# Fitting a minibinder to a Streptomyces SHS2 domain-containing protein

The surface this binder covers is a stretch of beta strands and adjoining loops, where tryptophans and a methionine lie among arginines. It belongs to an SHS2 domain-containing protein from Streptomyces, and the binder is a helical chain of 72 residues.

Target: MTYAVADLGGGTTEVSVVADGVVQMTGYAGGGEASVGEFTPAQARELATALVRAADEAENLAPSEPVSVKAQDLRRGDVRDGDRSMTVDRVKVDEAISTAHVTWKSDAGRTWTQSYAMDTDIRLRRRGPQAAG

Starting binder: SKEEEEAREWREEVLDMIEIVEESLSPAERERNAAVIERAKELVKGLSLAQLKSLAEKLDKNGVAAIRALVQ

Predicted starting complex, target first:
């Protein structure tokens, strides 16, 4: 019995038992070119495990819906939802003027401070590694 | 070259700073400044390294006023 899976590039990967103790995996590159691998049952199971782990990693790296947080609730390590990773370095809330002073840090290590109304919604790609309770 | 690579890095960071300034504005101010902000993002693509560094300093200091000054 042959199992087949389509890939992103218009190719196909086929998997079958071709002999006692031999699992064959054939990749077709859309143009009729093929690559062939033969595996023991143990090696085939190892490959399946690797594929599942890679799929899990790919899903964990996929963009998720941004988390929206009030500027007053930002904390060190929060990552801005944008083209580049701007990370919160420090927040100083001045309740007397309803303002949050947020220091952003770029990937290059430069910092700069922006003032927000305390209740401004800030989109984050992710919260910092340790949320304060 | 080193200068070209540094200019590319600074340009990307300046664009992020402009977006952060835009995000700090009230909804009414965002609407009033939407056109000038988009124009500024286009102008940034053509700035030299020295101009990018100067703009970053002005953005840090003056916020949206620096964006308006760039476009004028």
């Amino acid at each position: 019995m042959t199992y087949a899976v389509a890939d992103l590039g218009g190719g196909t990967t086929e998997v079958s038992v071709v002999a006692d103790g031999v699992v064959q995996m054939t990749g077709y590159a859309g143009g009729g070119e093929a690559s062939v691998g033969e595996f023991t049952p143990a090696q085939a199971r190892e490959l399946a495990t690797a594929l599942v782990r890679a799929a899990d990693e790919a899903e964990n790296l996929a963009p998720s819906e941004p988390v929206s947080v009030k500027a007053q609730d930002l904390r060190r390590g929060d990552v801005r939802d944008g083209d580049r990773s701007m990370t919160v370095d420090r927040v100083k809330v001045d309740e007397a003027i309803s303002t949050a002073h947020v220091t952003w840090k770029s990937d290059a290590g430069r910092t700069w401070t922006q003032s927000y109304a305390m209740d401004t919604d800030i989109r984050l790609r992710r919260r910092g590694p340790q949320a304060a309770g | 070259s080193k200068e070209e690579e540094e200019a590319r890095e600074w340009r990307e960071e300046v664009l992020d700073m402009i977006e952060i300034v835009e995000e700090s504005l009230s909804p009414a101010e965002r609407e009033r400044n939407a056109a000038v902000i988009e124009r500024a993002k286009e102008l940034v693509k053509g700035l030299s390294l020295a101009q990018l560094k100067s703009l970053a300093e002005k953005l840090d200091k003056n916020g949206v006023a620096a964006i308006r000054a760039l476009v004028q």

Every structure and binding change here comes from computer prediction, with nothing measured. Each design is compared with the reference, the best binder so far. Mutations are always in the binder.

1. Q: Binder Glu12 forms a salt bridge with target Arg84, Asp16 rests against target Arg84 and Met86, and Glu23 pairs with target Arg80. If only predicted gains are worth keeping, does E12P with D16N and E23S qualify? A: It doesn't; predicted binding goes down, and no reliable pose emerges. Losing acids beside arginines could be responsible, as could putting proline in the first helix.

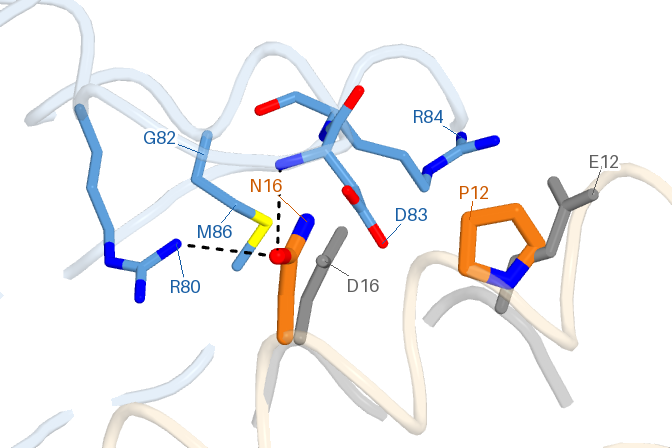
D16N and E12P near target Arg80, Arg84 and Met86, with old side chains gray, new ones orange and target residues blue. These views use one predicted model apiece and draw its polar contacts as dashes; the text follows the consensus of the predictions, so the two can differ.

2. Q: Binder Glu19 and Glu23 pair with target Arg80, while Ile20 nestles among target Arg80, Met86, Trp104, Trp112 and Gln114. Do E19S, I20W and E23D together enhance predicted binding? A: No, they reduce it sharply, and the binder's placement becomes uncertain. Tryptophan may overfill the central site, and the shorter side chains may no longer reach Arg80.

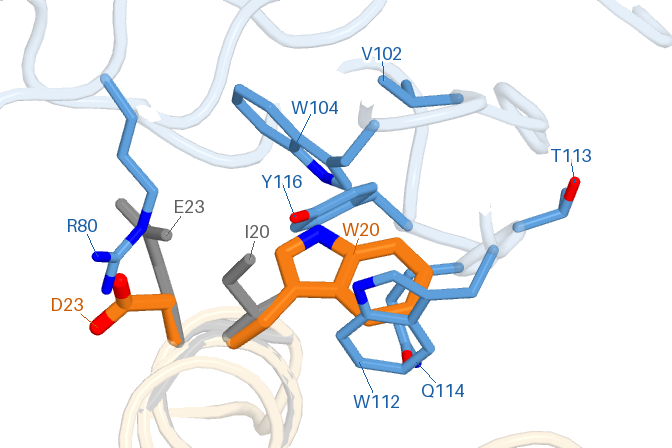
I20W and E23D, overlaid on the reference pose, near target Arg80, Trp104 and Gln114.

3. Q: Binder Glu13 bonds to target Ser106 and Arg110, Met17 lies against target Trp112, and Ile20 fills the central site. With E13L, M17F and I20N, is the predicted binder stronger or weaker? A: Much weaker, with no dependable pose. Polar asparagine seems a poor match for the greasy center, though the mutations cannot be judged separately.

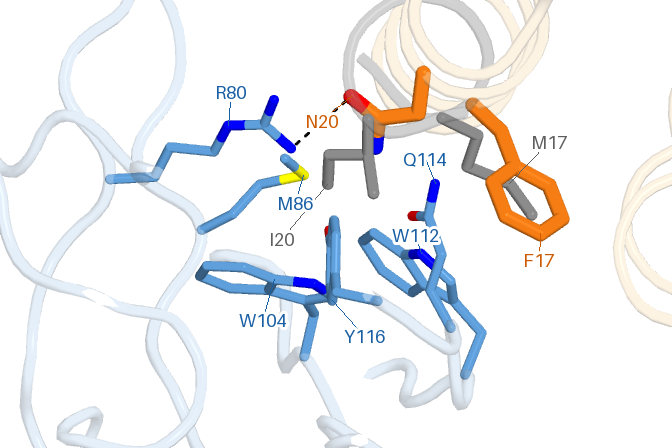
I20N and M17F near target Met86, Trp104 and Trp112.

4. Q: Binder Glu23 pairs with target Arg80 and leans on target Ile122. In which direction does E23W push predicted binding? A: Steeply downward, and the complex is no longer modelled with confidence. This lone mutation suggests that the site needs the acid, cannot fit a large ring, or both.

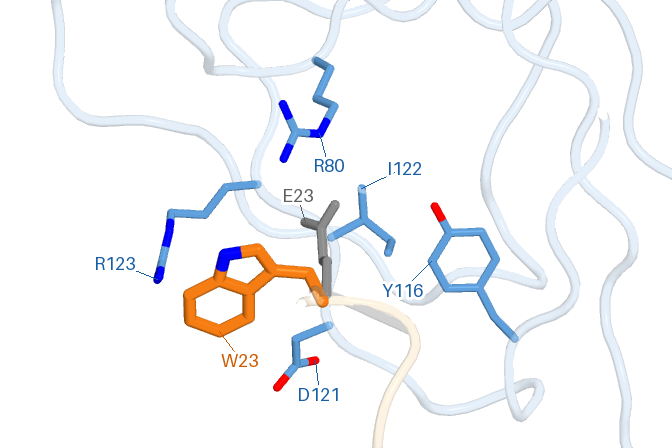
E23W, overlaid on the reference pose, near target Arg80, Tyr116 and Ile122.

5. Q: Binder Glu9 has no lasting contact, while Glu13 hydrogen-bonds to target Ser106 and pairs with target Arg110. Is E9S with E13F neutral for predicted binding? A: No, it's beneficial, and this becomes the reference. Ser9 hydrogen-bonds to Arg110, and Phe13 lies against Ser106, Arg110 and target Trp112. Target Arg84 also trades its salt bridge from binder Glu12 to Glu19. The new bond and packing may outweigh the lost Glu13 bonds, but neither mutation can claim the gain alone.

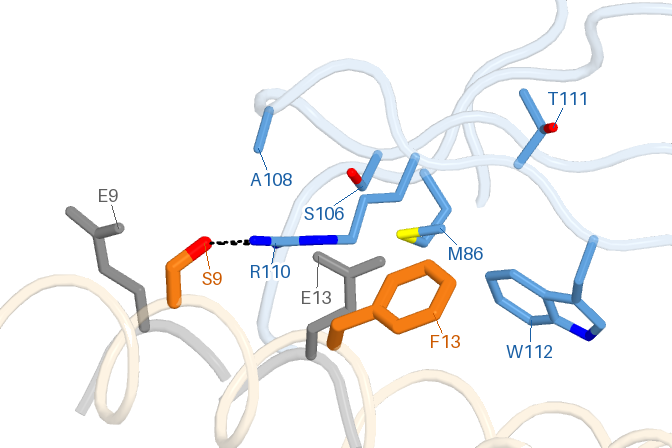
E13F and E9S near target Ser106, Arg110 and Trp112.

6. Q: Binder Phe13 now touches target Ser106, Arg110 and Trp112. What is the predicted consequence of F13K? A: Decline, and a large one, leaving no trustworthy pose. Lysine puts a positive charge beside Arg110, so repulsion is a likely cause.

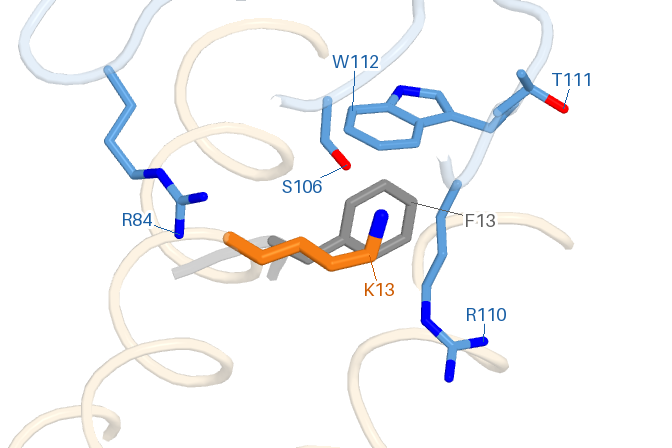
F13K near target Ser106, Arg110 and Trp112.

7. Q: In the reference, binder Asp16 sits against target Met86 and Arg84, forming a salt bridge with the latter. Does D16W make the cut as a predicted improvement? A: It doesn't; predicted binding falls heavily and the pose is unresolved. Tryptophan removes the charge and probably crowds a spot suited to a small acid.

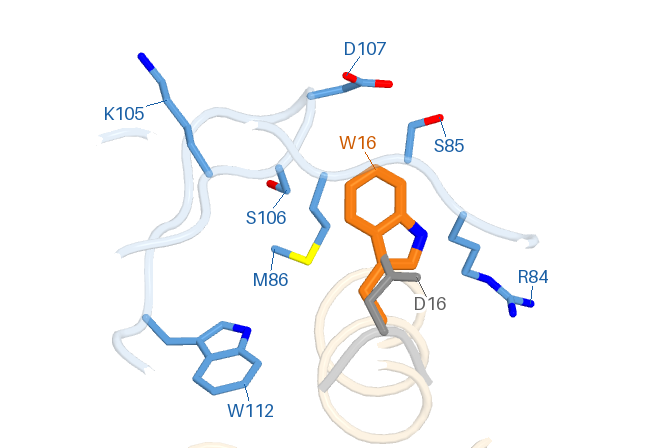
D16W near target Arg84, Met86 and Ser106.

8. Q: Binder Phe13 still rests on target Ser106, Arg110 and Trp112. Does F13D enhance predicted binding? A: Yes, and it becomes the reference. Asp13 hydrogen-bonds to Ser106, forms a salt bridge with Arg110 and still touches Trp112, although binder Glu19 lets go of target Arg84 and Ile20 slips off Trp112. The site apparently accepts a ring but prefers a short acid that complements the arginine.

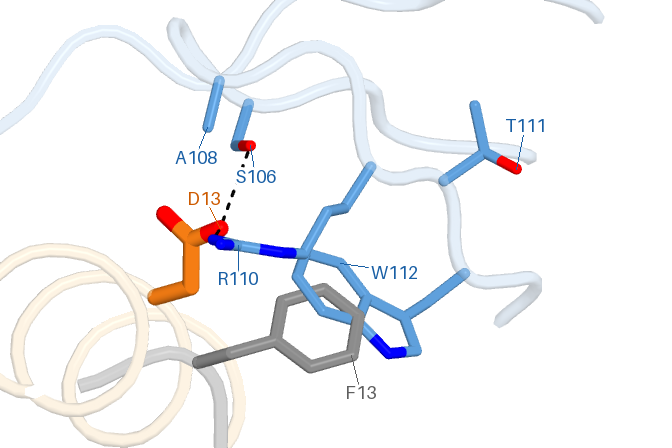
F13D near target Ser106, Arg110 and Trp112.

9. Q: Binder Trp10 lies against target Arg110, Met17 against target Trp112, and Ser24 against target Tyr116 and Gln114, hydrogen-bonding to the glutamine. Do W10Q, M17K and S24D make a stronger or weaker predicted binder? A: Far weaker, with no settled pose. Swapping hydrophobic side chains for polar ones may undo the packing, and aspartate may fit poorly at 24.

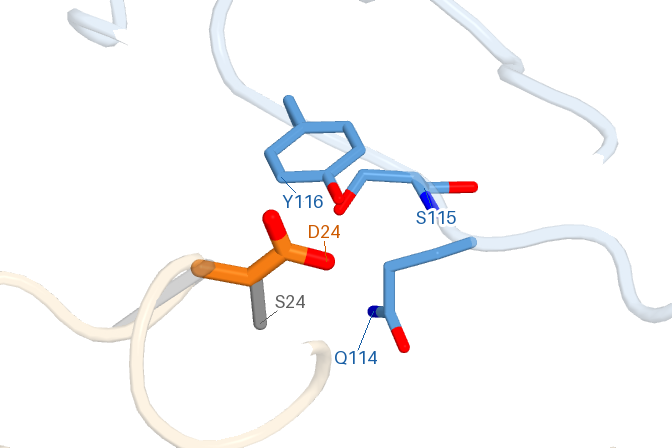
S24D, overlaid on the reference pose, near target Gln114, Ser115 and Tyr116.

10. Q: Binder Met17 leans on target Trp112. Which way does M17F move predicted binding? A: Downward. Phe17 touches the same tryptophan, so the contacts do not explain the loss. Flexible methionine may simply mold to the ring better.

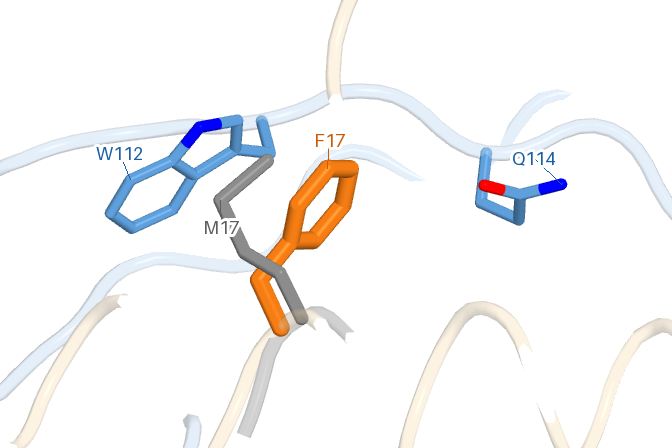
M17F near target Trp112 and Gln114.

11. Q: Binder Ser9 hydrogen-bonds to target Arg110, and Asp60, on the third helix, touches target Trp112. Is S9N with D60Q a neutral change in the prediction? A: No, it's detrimental. Gln60 stays on Trp112 and adds a hydrogen bond to the backbone of target Thr113, but Asn9 only grazes Arg110. Losing the serine's bond may cost more than the new one returns.

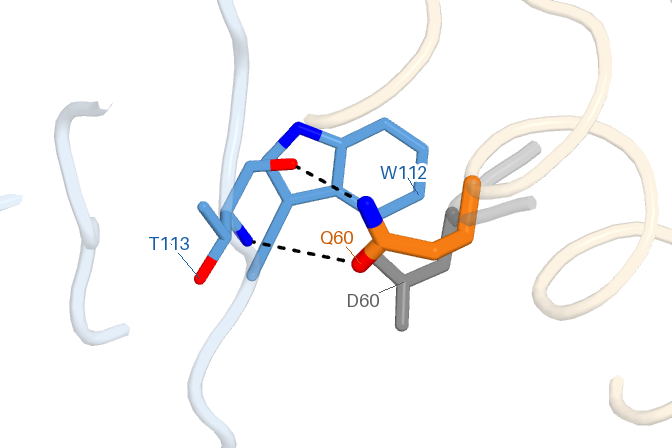
D60Q near target Trp112 and Thr113.

12. Q: Binder Ile20 currently contacts target Arg80, Met86, Trp104 and Gln114. What verdict describes the predicted effect of I20P? A: Decline, by a wide margin. Pro20 keeps Met86, Trp104 and Gln114 but loses Arg80, while binder Asp13 leaves target Trp112 and Glu23 leaves target Ile122. Proline probably distorts the helix as well as filling the site less fully.

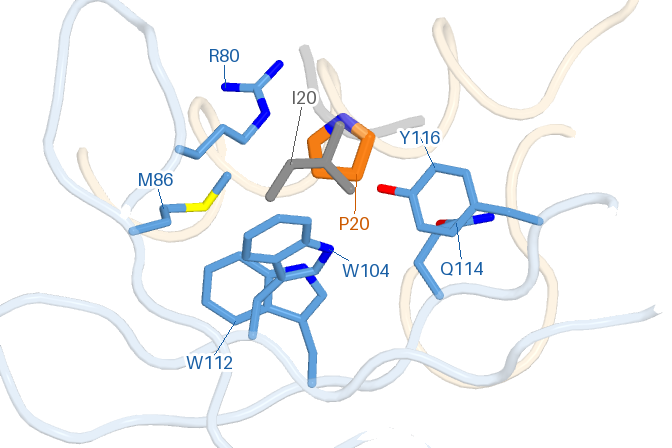
I20P near target Arg80, Met86, Trp104 and Gln114.

13. Q: Binder Val21 just brushes target Gln114, Val44 on the second helix has no regular target contact, and Asp60 touches target Trp112. Do V21I, V44A and D60K together qualify as a predicted gain? A: They qualify; predicted binding goes up, making this the reference. Ile21 and Lys60 lie against Trp112, joined by binder Ile20 and Leu59, while Asp13 moves off it. Ala44 stays out of the interface. Fuller hydrophobic cover of the tryptophan is a plausible reason, though no mutation is isolated.

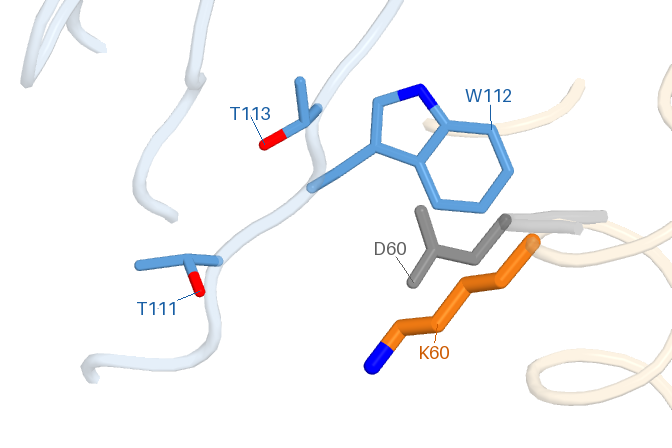
D60K near target Thr111, Trp112 and Thr113.

14. Q: Binder Ser9 makes side-chain and backbone hydrogen bonds with target Arg110, and Leu59 touches target Trp112. Does S9A with L59I enhance predicted binding? A: No, it greatly reduces it. Ala9 keeps only the backbone bond, and both Ile59 and binder Ile21 lose Trp112. The missing hydroxyl would fit the result of design 11, but the looser packing could also contribute.

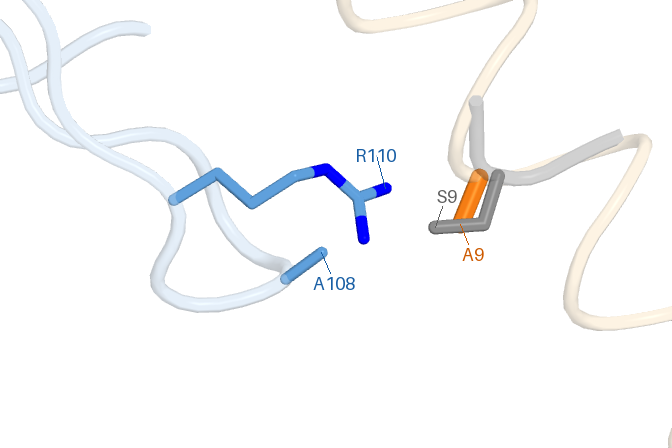
S9A near target Ala108 and Arg110.

15. Q: Binder Ile20 sits among target Arg80, Met86, Trp104, Trp112 and Gln114, with Ile21 also on Trp112. Would I20F with I21H be predicted stronger or weaker? A: Much weaker, and no convincing pose is found. The rings may be too bulky for this snug patch, and histidine adds polarity.

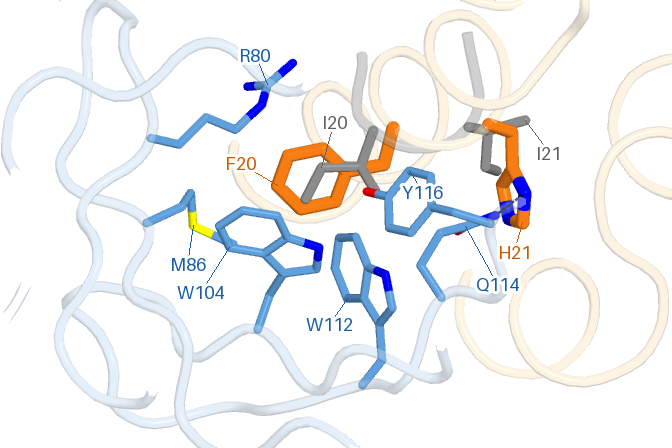
I20F and I21H near target Met86, Trp104 and Trp112.

16. Q: Binder Lys2, at the start of the first helix, makes no consistent contact with the target. In which direction does K2R push predicted binding? A: Nowhere; it stays about level, and the reference stands. Arg2 is also clear of the target. Binder Asp13 regains target Trp112 while Ile21 and Leu59 lose it, hinting that these particular contacts shift at little cost.

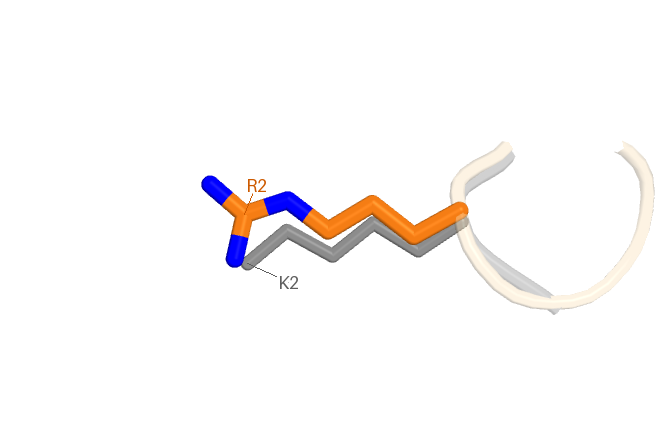
K2R, with the reference binder overlaid on the new pose and no target residue near enough to draw.

The best overall is design 13, which carries E9S, E13D, V21I, V44A and D60K relative to the start. It is predicted to bind far better than the starting binder, with a confidently modelled interface.

Final binder: SKEEEEARSWREDVLDMIEIIEESLSPAERERNAAVIERAKELAKGLSLAQLKSLAEKLKKNGVAAIRALVQ

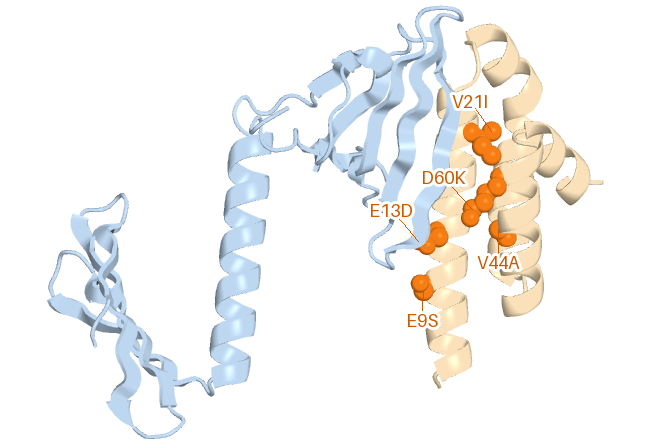
The final complex, with the target pale blue, the binder pale orange and side chains that differ from the start as orange spheres.

The predictions favor an unbroken first helix with a hydrophobic center and acids facing the target's arginines. Binder Ile20 sits against target Met86 and Trp104, and every design replacing it fares much worse. Binder Met17 covers target Trp112, alongside Ile21, Leu59 and Lys60, whose individual contributions are less certain.

Around that center, target Arg110 is best served by a short acid at binder position 13 and probably a serine at 9, with Trp10 alongside. Binder Glu12 and Asp16 face target Arg84, Glu19 and Glu23 pair with target Arg80, and Ser24 hydrogen-bonds to target Gln114. The predictions argue against proline in this helix, a positive charge at 13, and large rings at 16, 17, 23 and probably 20.